# Side-chain replacements in a nanobody against a flagellar FlbD family protein

The starting design was a nanobody modelled against a flagellar FlbD family protein from Actinomycetota. All structures and binding effects here were predicted, not measured, and may be mistaken. Numbering is sequential along each chain.

Target: MITVTRRNGTTFALNPDLIERVEATPDTVVTLVSGTKYVVAESVDDIVAKVCHFRAAVLTASTSPHAAPAPPVRLHSISTTTER

Starting binder: QVQLVESGGGLVQAGGSLRLSCAASRSDIRIFLMGWYRQAPGKQRELVADIYEGGETDYADSVKGRFTIARDNAKNTAYLQMNSLKPEDTAVYYCNAYLDEYPTEALWGQGTQVTVSS

This is the structural model for those sequences.
């Protein structure tokens, strides 16, 4: 989820996977794949940065040391040349 | 070629009520967002209220509980009911609308004066 800001200054969480496009000239309009539209206070660049930061945060959490201990890793080499 | 026609402004005593109307000149278009901004002399234009086609509403904190926005989608018309008016509500009120087909090109009305006397 990313946080976006309504024109009155209040916020809501938006699922970035539902975003079809973001446009600004001059107001920023977020169009969802459903056709629903929102006018938001963030710039296009701000929305792009928020989606990028969300994706990076997901990746960081997937490598967190608090994850349940994995079995000892036995990867001496990864040879997947036969997948083809 | 879509115009917004505002009506309902005027002079009112503090504690009084006014109802603003904003009608699009065409009803065969889809407007996903309608709302009002206001601008008092020497101040920046500020959002008052807006309403999405689906009925979701947003209000500025300064008017919450006193103003109510509504819309008639069949007429492409928005209404702002302003109750418990205060002298600080004195401003030019501007209707705006966002067309679904051209969502980044907001339309603006000419503005209507609201004056609240103490």
């Amino acid at each position: 989820m990313i946080t976006v800001t309504r024109r009155n200054g209040t916020t809501f969480a938006l699922n970035p996977d539902l975003i079809e496009r973001v446009e600004a000239t001059p107001d920023t309009v977020v169009t969802l794949v459903s056709g629903t539209k929102y006018v938001v206070a963030e710039s296009v660049d701000d929305i792009v940065a928020k989606v990028c930061h969300f994706r990076a945060a997901v990746l960081t959490a997937s490598t967190s040391p608090h994850a349940a201990p994995a079995p000892p890793v036995r990867l001496h080499s990864i040879s997947t040349t036969t997948e083809r | 070629q879509v115009q917004l026609v505002e009506s309902g402004g005027g002079l009112v005593q503090a504690g009084g009520s006014l109802r603003l109307s904003c009608a699009a000149s065409r009803s065969d278009i889809r407007i996903f967002l309608m709302g009002w901004y206001r601008q008092a002399p020497g101040k920046q234009r500020e959002l008052v209220a807006d309403i999405y086609e689906g009925g979701e509403t947003d209000y500025a904190d300064s008017v919450k509980g006193r103003f109510t926005i509504a819309r008639d989608n069949a007429k492409n018309t928005a209404y702002l009911q302003m109750n418990s008016l205060k002298p600080e509500d004195t401003a030019v009120y501007y209707c705006n609308a966002y067309l679904d087909e051209y969502p980044t090109e907001a339309l603006w009305g000419q503005g209507t004066q609201v004056t609240v006397s103490s």

Binder D50, E56 and D58 in CDR2 formed salt bridges with target R6 and R7, while framework Y37 and L47 lay against R7. Binder F32, L33, Y52 and Y98 covered target V29, K37, Y38 and V39, and CDR3 extended towards target E23 to D27. Each design was made from, and compared with, the best so far, termed the baseline.

## 1. D50→S + D100→G

With D50→S + D100→G, predicted binding held steady. The binder gave up salt bridges from D50 in CDR2 to target R7 and from D100 in CDR3 to target K37. New contacts, including those of binder R30 with target G35 and K37, may have compensated. The baseline was unchanged.

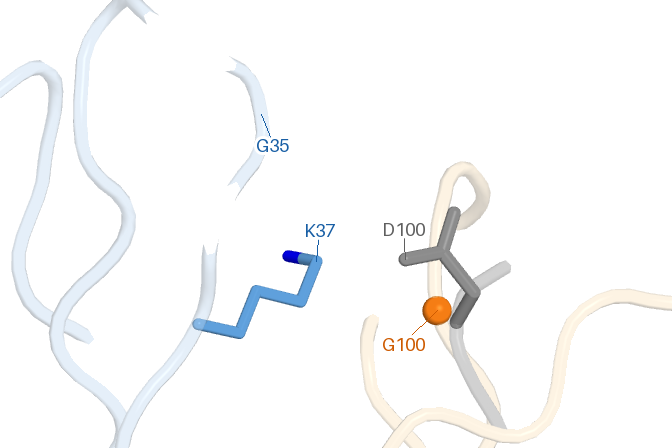
D100→G near target G35 and K37, with the old side chain gray, the new orange and target residues blue. Dashes in these pictures mark polar contacts in a single prediction; only those that persist from model to model count as bonds in the text.

## 2. D50→E + Y59→F + Y98→D + P103→L

The binder with D50→E + Y59→F + Y98→D + P103→L was predicted to be far weaker than the baseline. No reliable pose emerged, so the cause was uncertain. Plausibly, aspartate at binder 98 both lost the ring's contact with target V39 and repelled target D27.

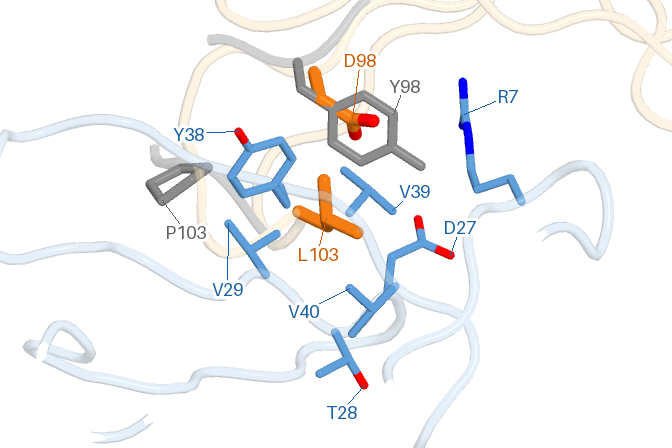
P103→L + Y98→D, laid onto the baseline pose, near target D27, V29 and V39.

## 3. A106→G

In the A106→G variant, the modelled hold on the target was stronger, and it became the baseline. This CDR3 residue merely grazed the target, at D27 before and T25 afterwards. Glycine may have let the loop settle differently: binder Y98 gained a hydrogen bond to the target D27 backbone, and binder Y102 reached target R21.

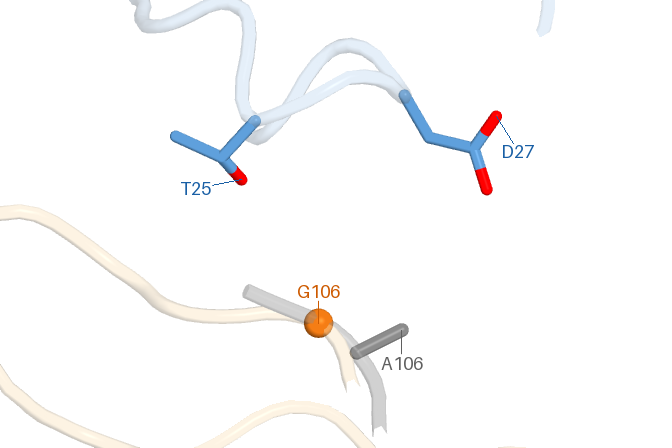
A106→G beside target T25 and D27.

## 4. Y98→F

In a word, the prediction for Y98→F was worse. The ring still met target D27 and V39, but it left V29 and, lacking a hydroxyl, no longer hydrogen-bonded to D27. Binder Y102 and T104 also lost contacts with target E23, suggesting a loosened CDR3. Tyrosine was retained.

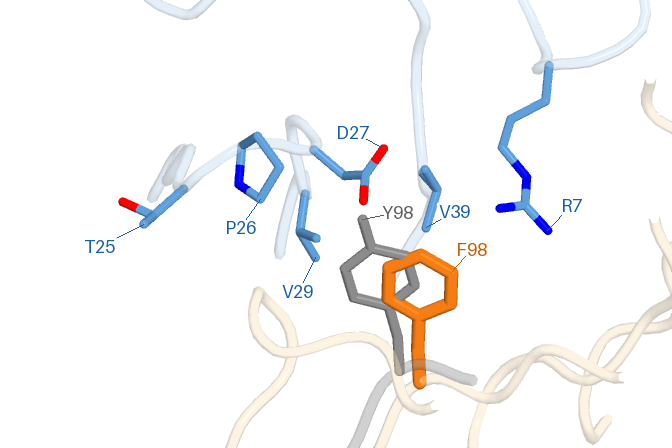
Y98→F among target D27, V29 and V39.

## 5. R30→N + Y98→F + E105→R + G106→E

The R30→N + Y98→F + E105→R + G106→E variant was predicted to bind better, and all four replacements were carried forward. Binder 30 and 105 had no lasting target contact before or after. F98 now covered target V29 as well as D27 and V39. Binder E106 hydrogen-bonded to target T25 and the D27 backbone, despite the nearby negative charge of D27. It may have taken over the anchoring role of the tyrosine hydroxyl, although its contribution was not isolated.

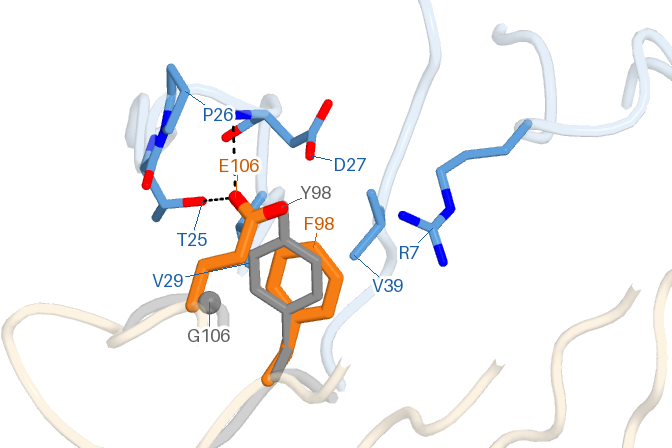
Y98→F + G106→E near target T25, D27, V29 and V39.

## 6. G54→D + L99→I

Put simply, G54→D + L99→I tightened predicted binding, and both entered the baseline. Neither position, in CDR2 and CDR3 respectively, held a persistent target contact before or after. Binder E56 gained packing against target R6 and binder T104 a hydrogen bond to target K37, while binder F32 left V29. The benefit was presumably indirect.

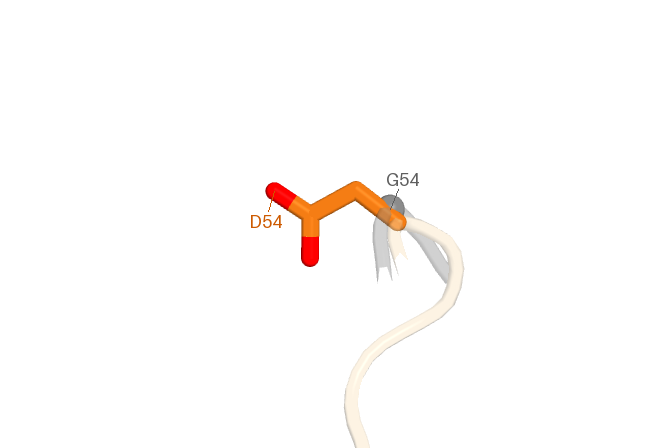
G54→D, with no target residue close enough to be drawn.

## 7. Y52→F

With Y52→F, predicted binding worsened greatly. The CDR2 tyrosine had rested against target Y38 and hydrogen-bonded to the V39 backbone, whereas phenylalanine only brushed K37. Neighbouring binder contacts with target R6 and N8 were also lost. Because only the hydroxyl was removed, its bond to the target strand probably positioned the loop.

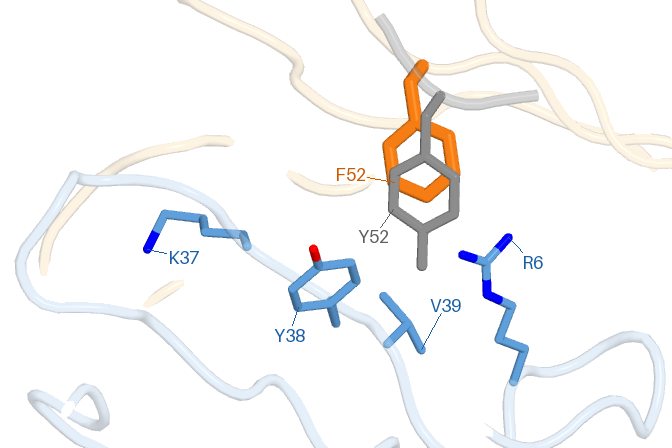
Y52→F beside target K37, Y38 and V39.

## 8. F98→G + E106→D

The binder with F98→G + E106→D was computed to be much weaker than the baseline and had no dependable pose. Glycine removed the ring covering target V29 and V39, and the shorter aspartate may not have reached target T25 and the D27 backbone. Their effects could not be separated.

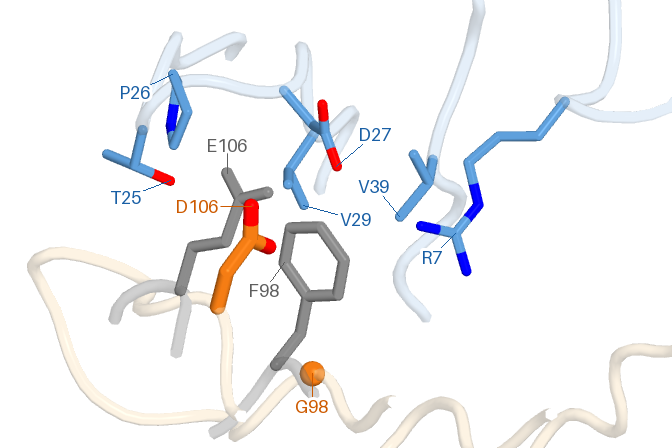
E106→D + F98→G near target T25, D27, V29 and V39.

## 9. F98→P + E106→G

In the F98→P + E106→G variant, the predicted hold was far weaker. Binder P98 reached target V39 but neither D27 nor V29. G106 made a backbone hydrogen bond with target T25 but lost the glutamate's contacts, and binder T104 lost its bonds to target E23. As glycine had served in design 3, losing the ring was the likelier cause.

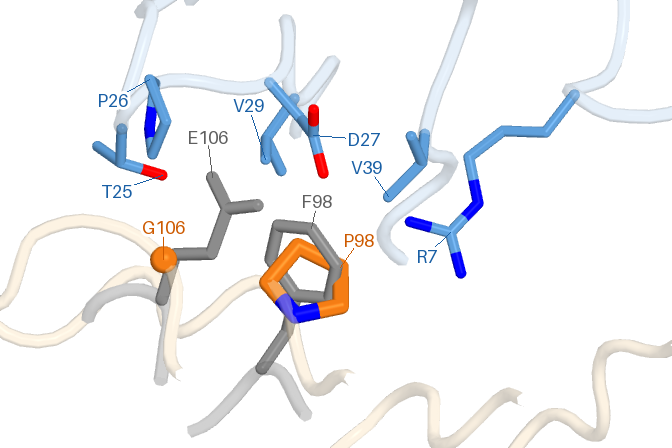
F98→P + E106→G near target T25, D27, V29 and V39.

## 10. Y52→K

The prediction for Y52→K was, in short, much worse. Lysine only skimmed target K37 and Y38, and the hydrogen bond to the V39 backbone disappeared. As with phenylalanine, CDR2 lost contacts at target R6 and N8. A flexible, positive side chain apparently could not replace a hydroxyl held on a rigid ring.

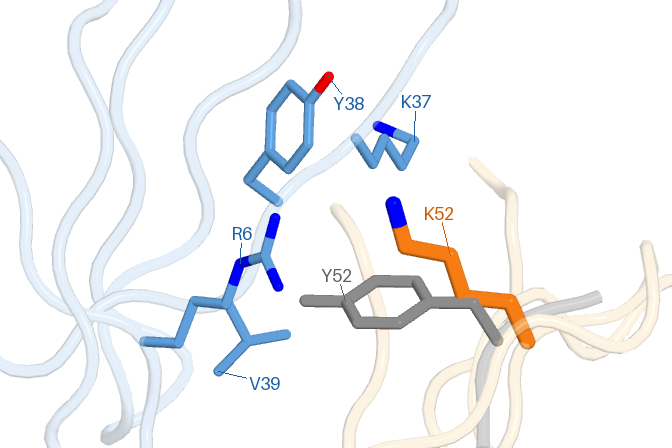
Y52→K near target R6, K37, Y38 and V39.

## 11. Y52→S + Y59→F + D100→T + Y102→F

The Y52→S + Y59→F + D100→T + Y102→F variant was expected to bind far worse. Binder S52 fell out of contact, F59 lost the backbone bond to target N8, and T100 touched target K37 without a salt bridge. F102 kept target R21 and added E23. Serine's hydroxyl probably fell short of the V39 backbone, though the other replacements may have contributed.

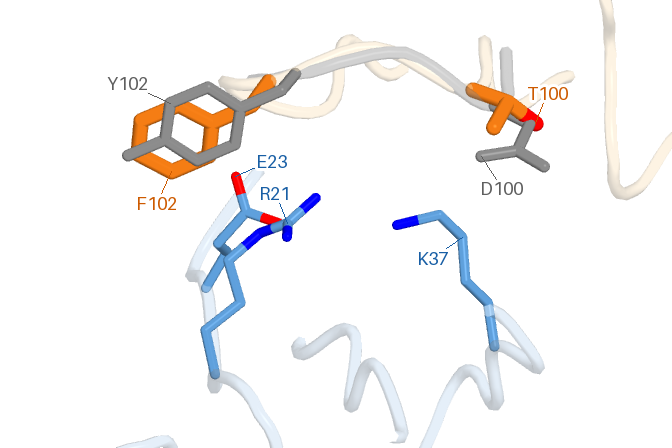
Y102→F + D100→T beside target R21, E23 and K37.

## 12. L33→F + Y59→R

L33→F + Y59→R made the modelled binder adhere much less tightly. F33 in CDR1 still met target V39, but binder R59 lost the backbone bond to target N8, and binder D50 its salt bridge with target R7. Either the bulkier ring or a positive charge near the target's arginines could have disturbed CDR2.

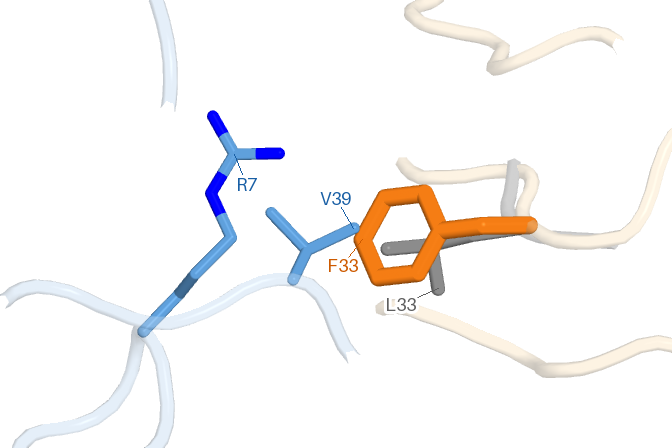
L33→F near target R7 and V39.

## 13. F98→Y + T104→S

With F98→Y + T104→S, predicted binding worsened. Binder Y98 regained hydrogen bonds to target D27, while binder E106 lost its bonds to T25 and the D27 backbone, suggesting competition for this loop. Binder S104 stayed bonded to target E23 but no longer to K37, which may also have mattered.

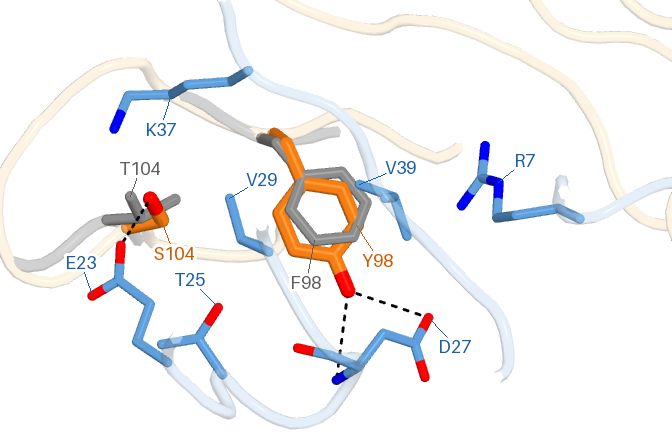
F98→Y + T104→S among target E23, T25, D27 and K37.

## 14. F32→P + Y52→E + E56→I + F98→Y

The binder with F32→P + Y52→E + E56→I + F98→Y was predicted to be far weaker, and its placement was unresolved. The replacements removed the binder rings lying on target K37, Y38 and V39 and an acid paired with target R6. Any of these losses might have been responsible.

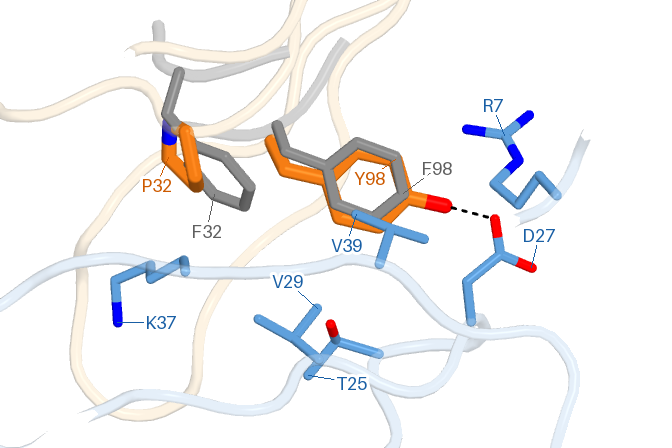
F98→Y + F32→P near target D27, V29, K37 and V39.

## 15. F32→Q + D58→H + F98→V + T104→M

In the F32→Q + D58→H + F98→V + T104→M variant, the computed hold was much weaker, with no trustworthy pose. The binder lacked the rings over target V39, an acid facing target R6 and the hydroxyl between target E23 and K37. Both nonpolar and polar anchoring probably suffered.

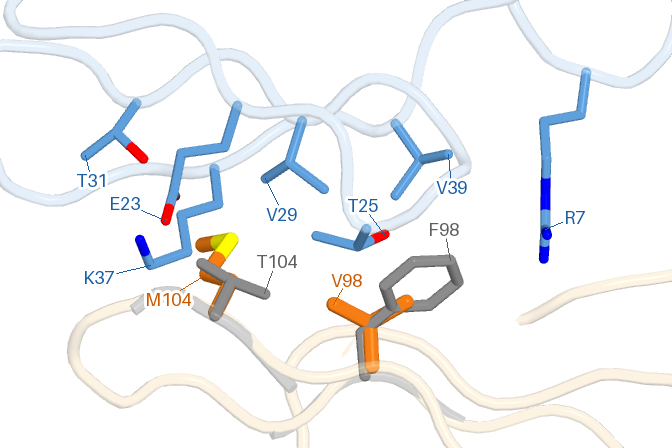
T104→M + F98→V, laid onto the baseline pose, near target E23, V29, K37 and V39.

## 16. L33→W + D50→N + E101→S + E106→R

The prediction for L33→W + D50→N + E101→S + E106→R was far worse, again without a credible pose. Tryptophan may have crowded target V39, asparagine could not form a salt bridge with target R7, and arginine could not accept hydrogen bonds as binder E106 had. Binder E101 had been peripheral. No single cause could be assigned.

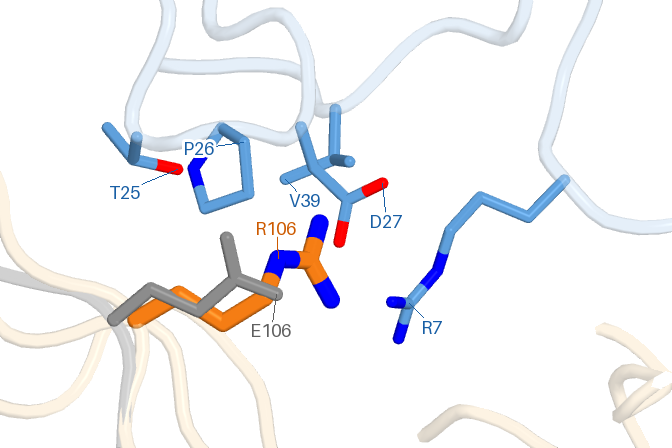
E106→R, laid onto the baseline pose, near target T25, P26 and D27.

## What the target wants from a binder

The best binder was design 6, which carried R30→N + G54→D + Y98→F + L99→I + E105→R + A106→E relative to the start. Its interface was modelled with confidence, and its predicted binding was far better than the starting design's.

Final binder: QVQLVESGGGLVQAGGSLRLSCAASRSDINIFLMGWYRQAPGKQRELVADIYEDGETDYADSVKGRFTIARDNAKNTAYLQMNSLKPEDTAVYYCNAFIDEYPTRELWGQGTQVTVSS

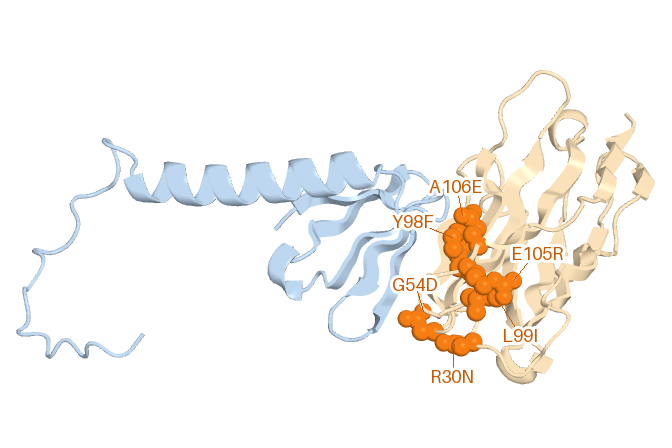
The final complex, with the target pale blue, the binder pale orange and side chains differing from the start as orange spheres.

The predictions favored tyrosine at binder 52, reaching the target V39 backbone, and an aromatic ring at binder 98 over target V29 and V39. Phenylalanine at 98 was preferred in the company of E106, which engaged the target T25 to D27 loop, whereas tyrosine was preferred with G106.

The favored binder also kept nonpolar F32 and L33 against target V39, T104 between target E23 and K37, and acids at 50, 56, 58 and 100 facing target R6, R7 and K37. These were changed only in combinations, and D50 and D100 were lost together without evident predicted cost. The predictions argued most clearly against replacing Y52, even with phenylalanine, and against small or nonaromatic residues at 98.